Redesigning a minibinder against a Myxococcota ABM domain protein

The target was an ABM domain-containing protein from Myxococcota, possibly represented here by a single domain. Its site spanned a helical surface, an adjoining strand and a loop, mixing aromatic side chains with many glutamates.

Target sequence: MANMVIAVYRPREGHEARLLEVVREHVPALRRLGLATARPPVVLRAKDGSLLEIFEWVSAEAVEKAHHHPEVQKLWARFEEVCEWTPLGALEEAKVPFSHFDLVEF

Starting minibinder, 89 residues: SIYYSVYDLYFELRNVAYKVKDPGLKAEIYRLMEEMIPFARDSSRLAAEIISSLYREAAAIKEAGADPRAVRRLLRRAFRELRRLRAAQ

This is the structural model for those sequences.
């Protein structure tokens, strides 16, 4: 069964542009590998510069496969160099009922 | 209380690994990340509690600057807990 997720990436100082490039490539790469669905991701920018990537995995099995997949591990190593994975709840936007984000388009 | 998944822990361990300078210690973190993935299929309360406890320790170590001694303690604990989970199967 497909499922939607929200990933939150807090850019390392000075790496904001590089993080954007990695995020641009992320879901397309997962789609080419059959791991993400054809649903376009939604990418948002929070006030602190963090990016939220909302996207759909094909299945729980696809999530598990991704964590062993050499191409995905290589891609996530690029994320590691430019950002920290953070909880959604760490964002100030998570503390209010009507939060605003900038839409990031590629 | 919040339960964290194997995948939440996986990425928190990546956050820790980034802060670790010793290549051998960093390699041990990546080995743990790989070995814990099969436990994503374990829906037991024991697994959920162990994974969530490891997540909280990893997060605290990350915030404190990933002191190598603390990272080594985390790794020893984590591999012990994975053996415990395996034995409970």
């Amino acid at each position: 069964m497909a499922n939607m997720v929200i990933a939150v990436y807090r850019p390392r100082e000075g790496h904001e542009a590089r993080l954007l490039e990695v995020v641009r490539e992320h879901v397309p790469a997962l789609r080419r590998l059959g791991l993400a669905t054809a649903r376009p991701p939604v990418v948002l920018r929070a006030k602190d510069g963090s990016l939220l990537e909302i996207f759909e995995w094909v299945s729980a099995e696809a999530v598990e496969k991704a964590h062993h997949h050499p191409e995905v591990q290589k891609l996530w190593a690029r994320f590691e160099e430019v950002c920290e994975w953070t909880p959604l709840g760490a964002l100030e936007e998570a503390k209010v009922p009507f939060s605003h984000f900038d839409l990031v388009e590629f | 209380s919040i339960y964290y998944s194997v995948y939440d822990l996986y990425f928190e361990l990546r956050n820790v690994a980034y802060k670790v300078k010793d290549p051998g210690l960093k390699a041990e973190i990546y080995r743990l990340m790989e070995e814990m993935i099969p436990f994503a299929r374990d829906s037991s309360r024991l697994a959920a509690e162990i994974i969530s406890s490891l997540y909280r320790e990893a997060a605290a170590i990350k915030e404190a600057g990933a002191d190598p001694r603390a990272v080594r303690r985390l790794l020893r604990r984590a591999f012990r807990e994975l053996r415990r989970l395996r034995a409970a199967q």

On the target, the helices presented Val63, Glu64, His67, His68, Gln73, Trp76, Glu80 and Glu81, the strand Glu84 and Trp85, and the loop Arg12. Every structure and every effect on binding below was computed, and none was measured. All substitutions were in the binder, and each mutant was built on the running best and compared with it.

The first mutant was Glu12Arg + Tyr18Asn, both in helix 1. Glu12 had grazed target Trp85, while Tyr18 had packed against target Arg12, Glu80 and Glu81. The result was a large predicted loss, with no reliable binding pose. Lost aromatic packing or the charge reversal could have been responsible.

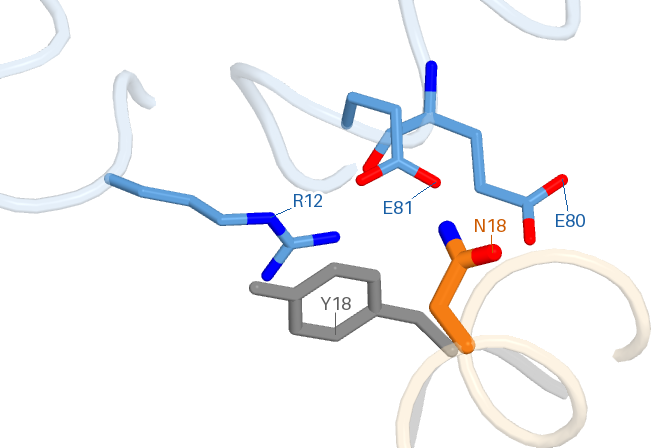
Tyr18Asn overlaid on the earlier pose near target Arg12, Glu80 and Glu81, with the old side chain gray, the new one orange and target residues blue. Throughout, dashed lines are the polar contacts of just the one model drawn; the text counts only contacts that most of the models share.

In Phe11Val + Tyr18Trp + Glu34Tyr, Tyr18 changed along with Phe11, which had rested on target Trp76 and Trp85, and helix 2 residue Glu34, which had hydrogen-bonded to target His68 and Gln73. Predicted binding fell sharply, and no convincing complex emerged. Valine may have been too short to span the tryptophans, although all three changes disturbed contacts.

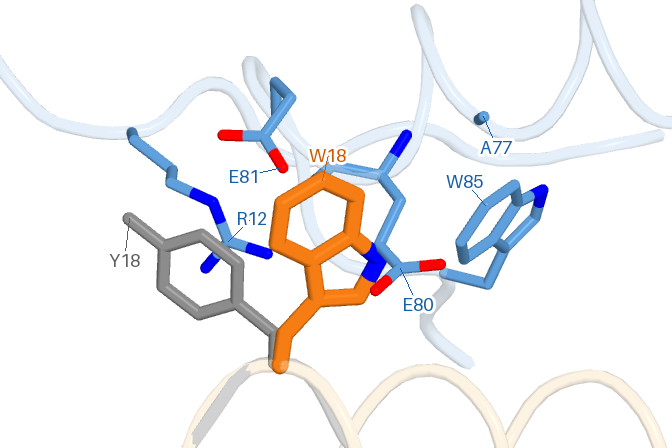
Tyr18Trp overlaid on the earlier pose near target Arg12, Glu80 and Glu81.

Glu12Pro + Ala17Phe + Tyr55Phe altered residues that had only brushed target Trp85, Glu80 and Pro87, respectively. This brought a large predicted loss and left the pose uncertain. Proline, lacking a backbone NH, may have distorted helix 1, or phenylalanine may have crowded position 17.

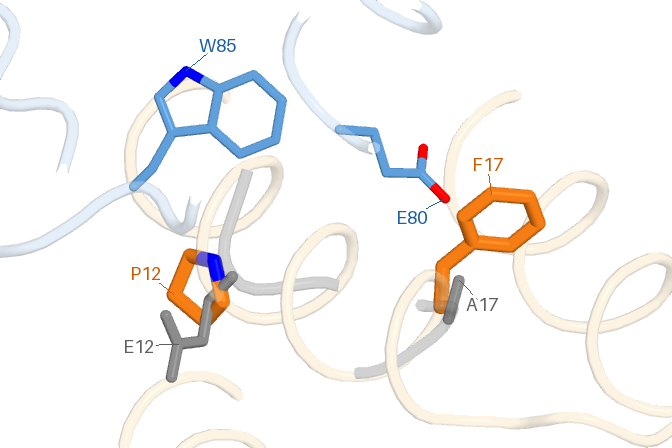
Ala17Phe and Glu12Pro overlaid on the earlier pose near target Glu80 and Trp85.

Tyr18Arg + Lys62Val replaced the same tyrosine and a helix 3 lysine that had formed a salt bridge with target Glu84. The predicted loss was large, and the binder could not be placed with confidence. Valine could not supply that bridge, and arginine at 18 would have faced target Arg12 as well as glutamates.

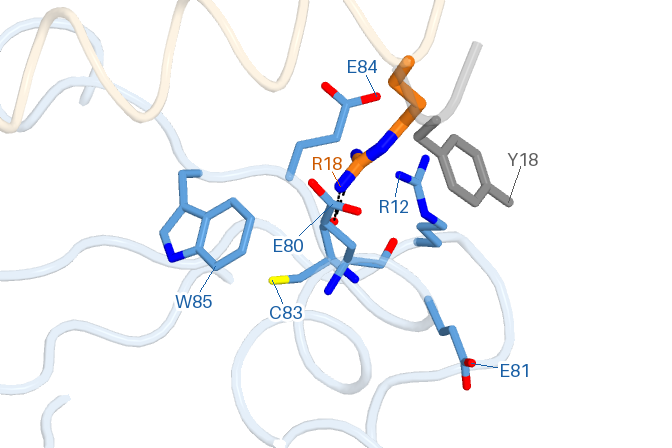
Tyr18Arg with target Arg12, Glu80, Glu81 and Glu84.

Tyr3Gln + Tyr10Val changed a loop residue with no steady target contact and a helix 1 residue lying against target His67 and Trp76. A predicted gain made this the running best. Val10 kept only the His67 contact, binder Arg14 gained a hydrogen bond to target Gln73, and binder Glu34 lost its bond to His68. The smaller side chain may have let neighbors settle closer.

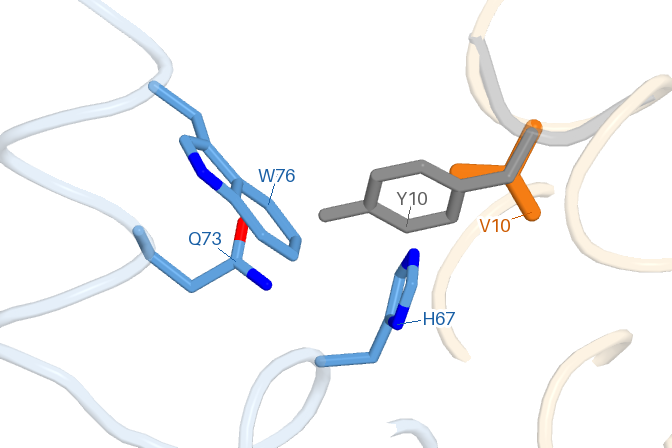
Tyr10Val with target His67, Gln73 and Trp76.

Tyr18Gly + Tyr30His removed the ring beside target Arg12, Glu80 and Glu81 and exchanged a helix 2 residue that had packed on and hydrogen-bonded to Glu80. Predicted binding improved, and both substitutions were kept. His30 preserved those interactions, while Gly18 made little contact. Binder Arg14 now packed on Glu80, and binder Asn15 gained a backbone hydrogen bond with target Arg12 and packing on Trp85. Binder Glu63 no longer lay near target Glu84. Less bulk plausibly allowed a closer fit.

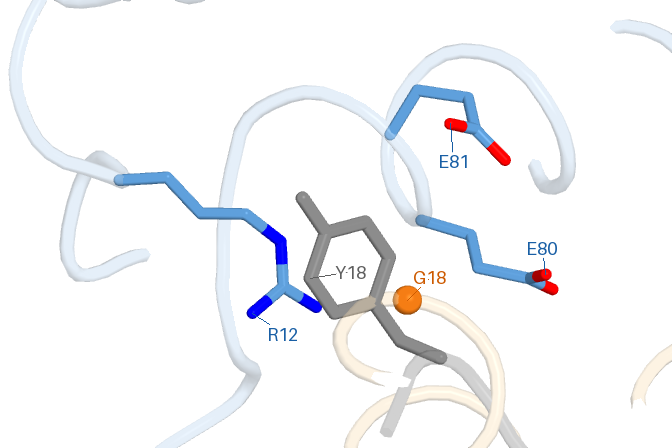
Tyr18Gly with target Arg12, Glu80 and Glu81.

Ser5Met + Met36Leu involved a loop position and a helix 2 position, neither in steady contact with the target. It gave a predicted loss. The new residues also stayed clear of the target, but binder His30 stopped packing on Glu80. The contacts offered no direct explanation.

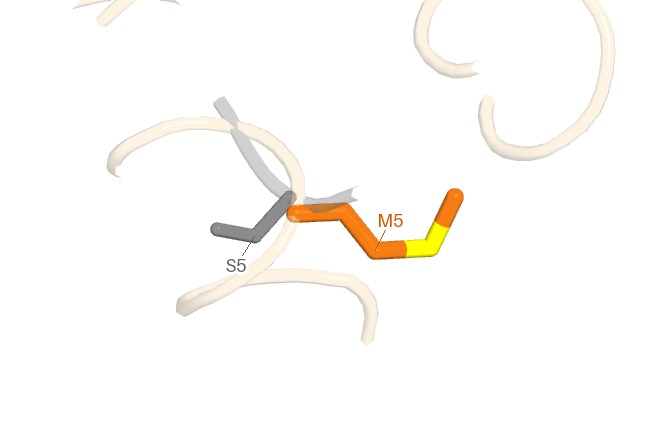
Ser5Met, with no target residue close enough to draw.

Next came Phe11Ala + Glu12Asp + Ile37Val. Phe11 had covered target His67, Trp76 and Trp85, Glu12 had skimmed Trp85, and Ile37 in helix 2 had packed on target His67 and His68. A large predicted loss followed, and the pose shifted. Val37 kept its contacts, but Ala11 scarcely reached Trp85 and Asp12 had no steady partner. Binder Arg14, Asn15 and Lys26 lost polar links to target Gln73, Arg12 and Glu81, respectively. Removing the phenyl ring was the likeliest cause.

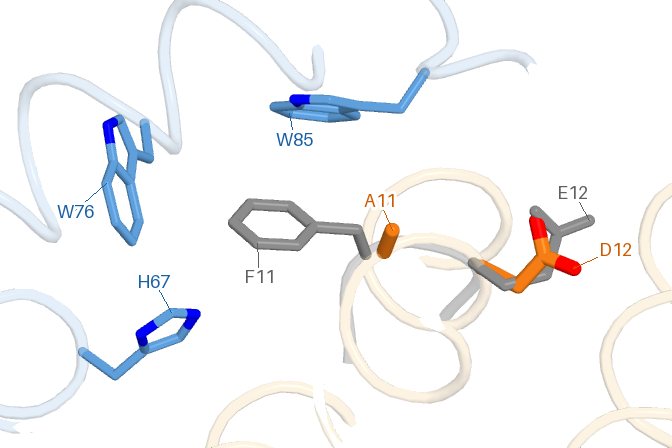
Phe11Ala and Glu12Asp with target His67, Trp76 and Trp85.

Tyr7Gly + Asn15Val changed two helix 1 residues. Tyr7 had packed on target Val63 and His67, and Asn15 had lain against target Glu84 and Trp85, hydrogen-bonding to the latter's backbone. The predicted loss was severe, with no dependable pose. Glycine offered no side chain for packing and valine none for hydrogen bonding, so either could have mattered.

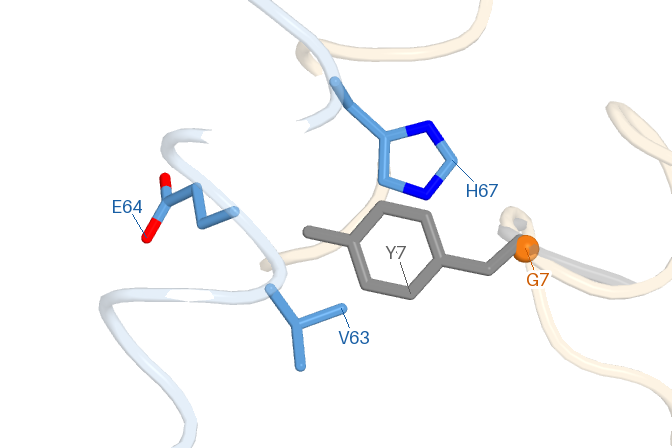
Tyr7Gly overlaid on the earlier pose near target Val63, Glu64 and His67.

Tyr7Asp + Gly18Leu + Arg41Ile altered that tyrosine, the glycine bordering target Arg12 and Glu80, and a loop arginine paired with target Glu64. Predicted binding dropped steeply, and the pose was unresolved. Aspartate near Glu64, together with the missing salt bridge, probably suited this acidic patch poorly.

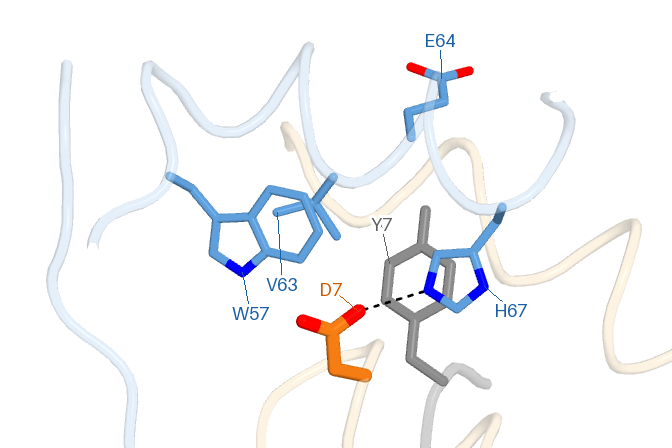
Tyr7Asp with target Val63, Glu64 and His67.

In Glu12Met + Lys19Arg + Ala78Gly, Glu12 had lightly touched target Trp85, Lys19 in helix 1 had bridged to target Glu84 near target Arg12, and Ala78 in helix 4 had made no steady contact. This was a predicted gain and became the running best. Arg19 kept the same partners, Met12 and Gly78 had none, and binder Lys62 regained a salt bridge to Glu84. Shedding a negative charge may have helped against an acidic site, though Glu12Arg had done so in a losing combination.

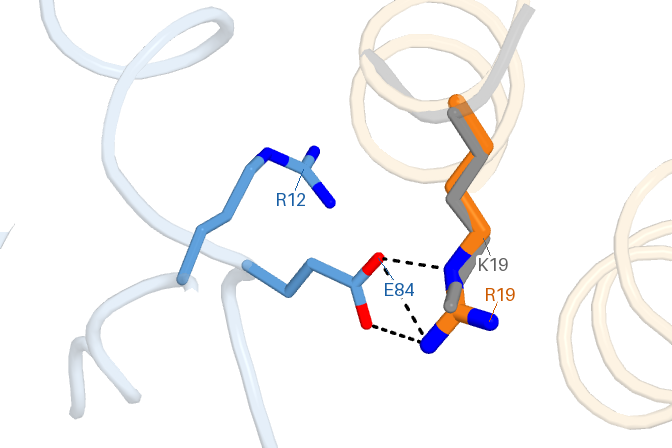
Lys19Arg with target Arg12 and Glu84.

Tyr7Lys + Ile37Val changed the residues packed on target Val63 and His67, and on His67 and His68, respectively. The outcome was a large predicted loss without a trustworthy pose. Since Val37 had kept its contacts earlier, suspicion fell on position 7, where a flexible charged chain could hardly replace a flat ring.

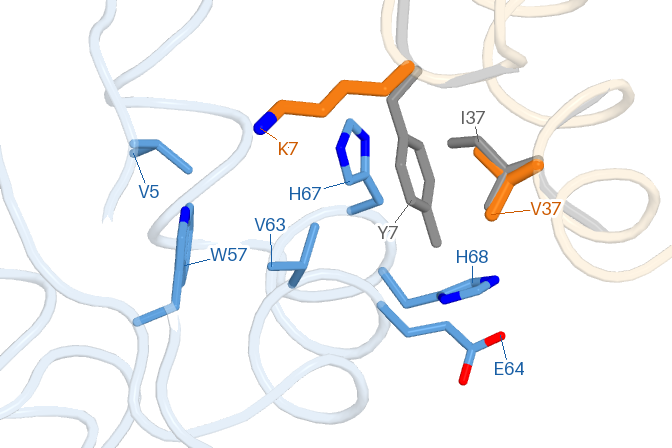
Tyr7Lys and Ile37Val overlaid on the earlier pose near target Val63, His67 and His68.

Lys26Arg + Lys62Glu replaced a helix 2 lysine bridging to target Glu80 and Glu81, and the lysine paired with Glu84. Predicted binding weakened greatly. Arg26 only grazed Glu80, and Glu62 put a negative charge beside Glu84. A new salt bridge from binder Arg41 to target Glu61 apparently could not offset the repulsion and broken pairs.

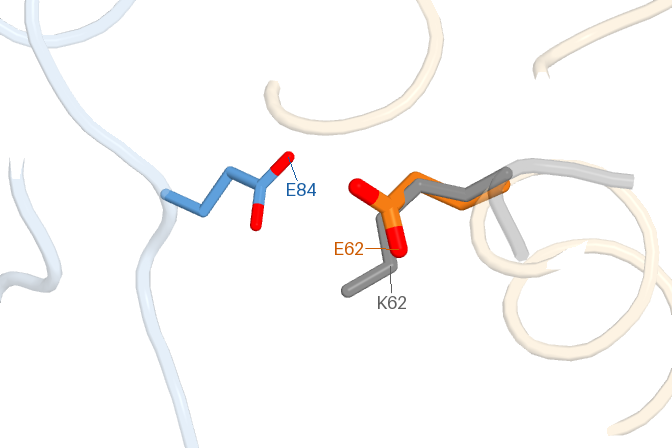
Lys62Glu with target Glu84.

Arg14Tyr + Asn15Glu changed the middle of helix 1. Arg14 had packed on target Trp76 and Trp85, hydrogen-bonded to Gln73 and bridged to Glu80, while Asn15 had linked target Arg12 and Trp85. A large predicted loss resulted, with no credible pose. Removing a positive charge and adding a negative one among glutamates probably contributed.

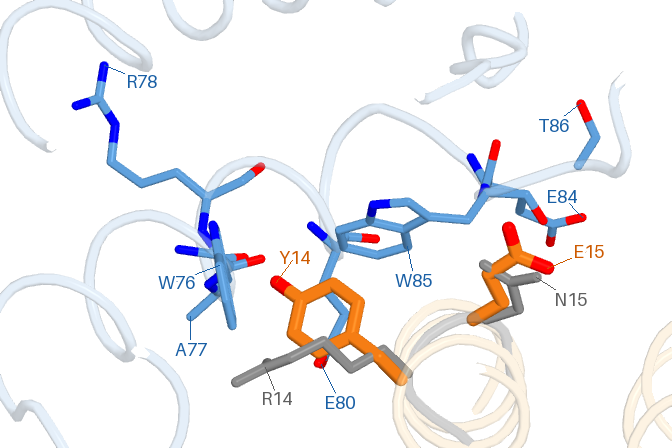
Arg14Tyr and Asn15Glu overlaid on the earlier pose near target Trp76, Glu80, Glu84 and Trp85.

Phe11Leu + Lys26Glu exchanged the ring on target His67, Trp76 and Trp85 and the lysine serving Glu80 and Glu81. The predicted loss was large. Leu11 reached only Trp85, and Glu26 had no steady contact. Binder Arg19 gained packing on Glu84, but binder Ala17 and His30 lost theirs on Glu80, and Asn15 lost its bond to target Arg12. Both ring shape and charge may have mattered.

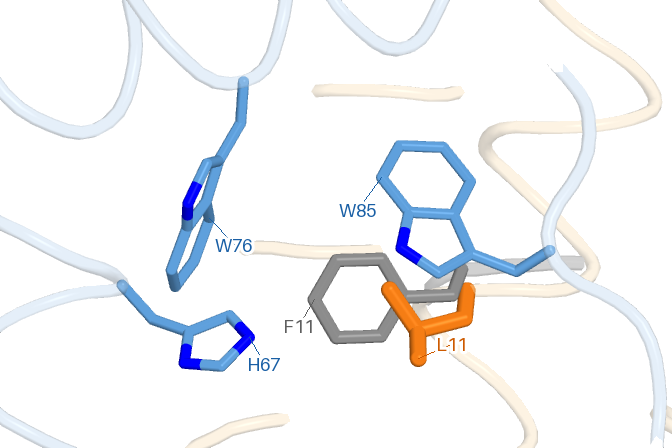
Phe11Leu with target His67, Trp76 and Trp85.

Tyr7Glu + His30Arg replaced the tyrosine on target Val63 and His67 and the histidine bonded to target Glu80. This produced a heavy predicted loss. Arg30 formed a salt bridge with Glu80, but Glu7 hardly reached Val63 or His67. The contacts of binder Asn15 with target Arg12 and binder Ala17 with Glu80 also vanished. Lost aromatic packing again seemed the likelier cause.

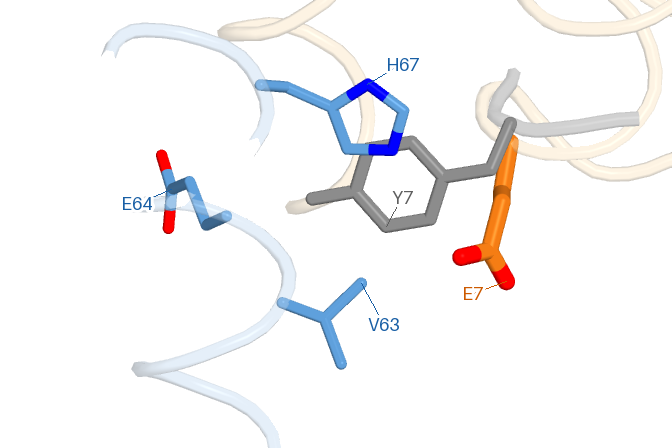
Tyr7Glu with target Val63, Glu64 and His67.

Val10Tyr + His30Tyr restored the starting residues at positions touching target His67 and Glu80, respectively. It gave a large predicted loss. Tyr10 again reached target Trp76, Tyr30 kept the Glu80 interactions, and binder Tyr7 added packing on Glu64. However, binder Asn15 lost its bond to target Arg12, and Ala17 its packing on Glu80. The larger rings may have propped that part of the interface open.

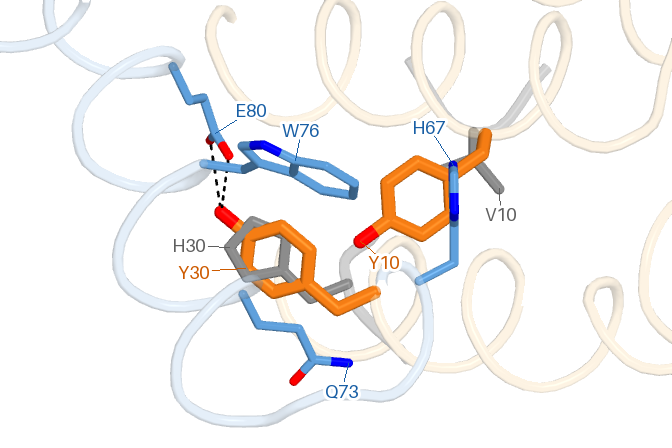
Val10Tyr and His30Tyr with target His67, Gln73, Trp76 and Glu80.

The best design overall carried Tyr3Gln + Tyr10Val + Glu12Met + Tyr18Gly + Lys19Arg + Tyr30His + Ala78Gly. It showed a large predicted gain over the start and a confidently modelled interface.

Final sequence: SIQYSVYDLVFMLRNVAGRVKDPGLKAEIHRLMEEMIPFARDSSRLAAEIISSLYREAAAIKEAGADPRAVRRLLRRGFRELRRLRAAQ

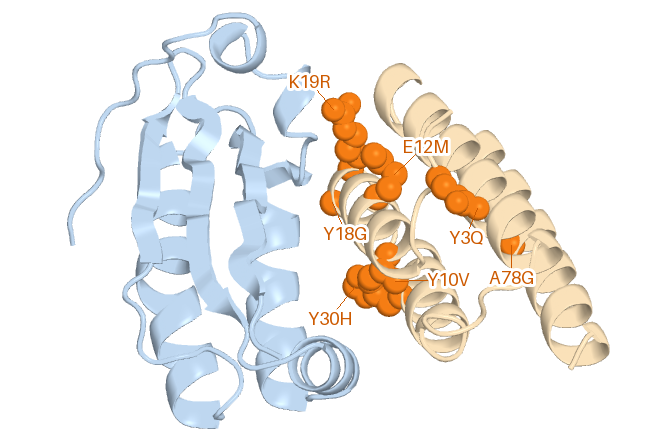
The final complex, with the target pale blue, the binder pale orange and side chains that differ from the start as orange spheres.

No substitution was tested alone, so individual roles remained inferences. The predictions favored aromatic rings at binder positions 7 and 11, covering target Val63, His67, Trp76 and Trp85, with Ile37 against His67 and His68. They favored binder Arg14 for combining packing with polar bonds, and Asn15 for hydrogen bonding to the target strand. Positive side chains at binder positions 19, 26, 41 and 62 matched the target's glutamates, while compact Val10, Gly18 and His30 appeared to permit a close fit. The predictions argued against giving up either aromatic anchor, placing acidic residues opposite target glutamates, putting proline in helix 1, or restoring the tyrosines at 10 and 30 together.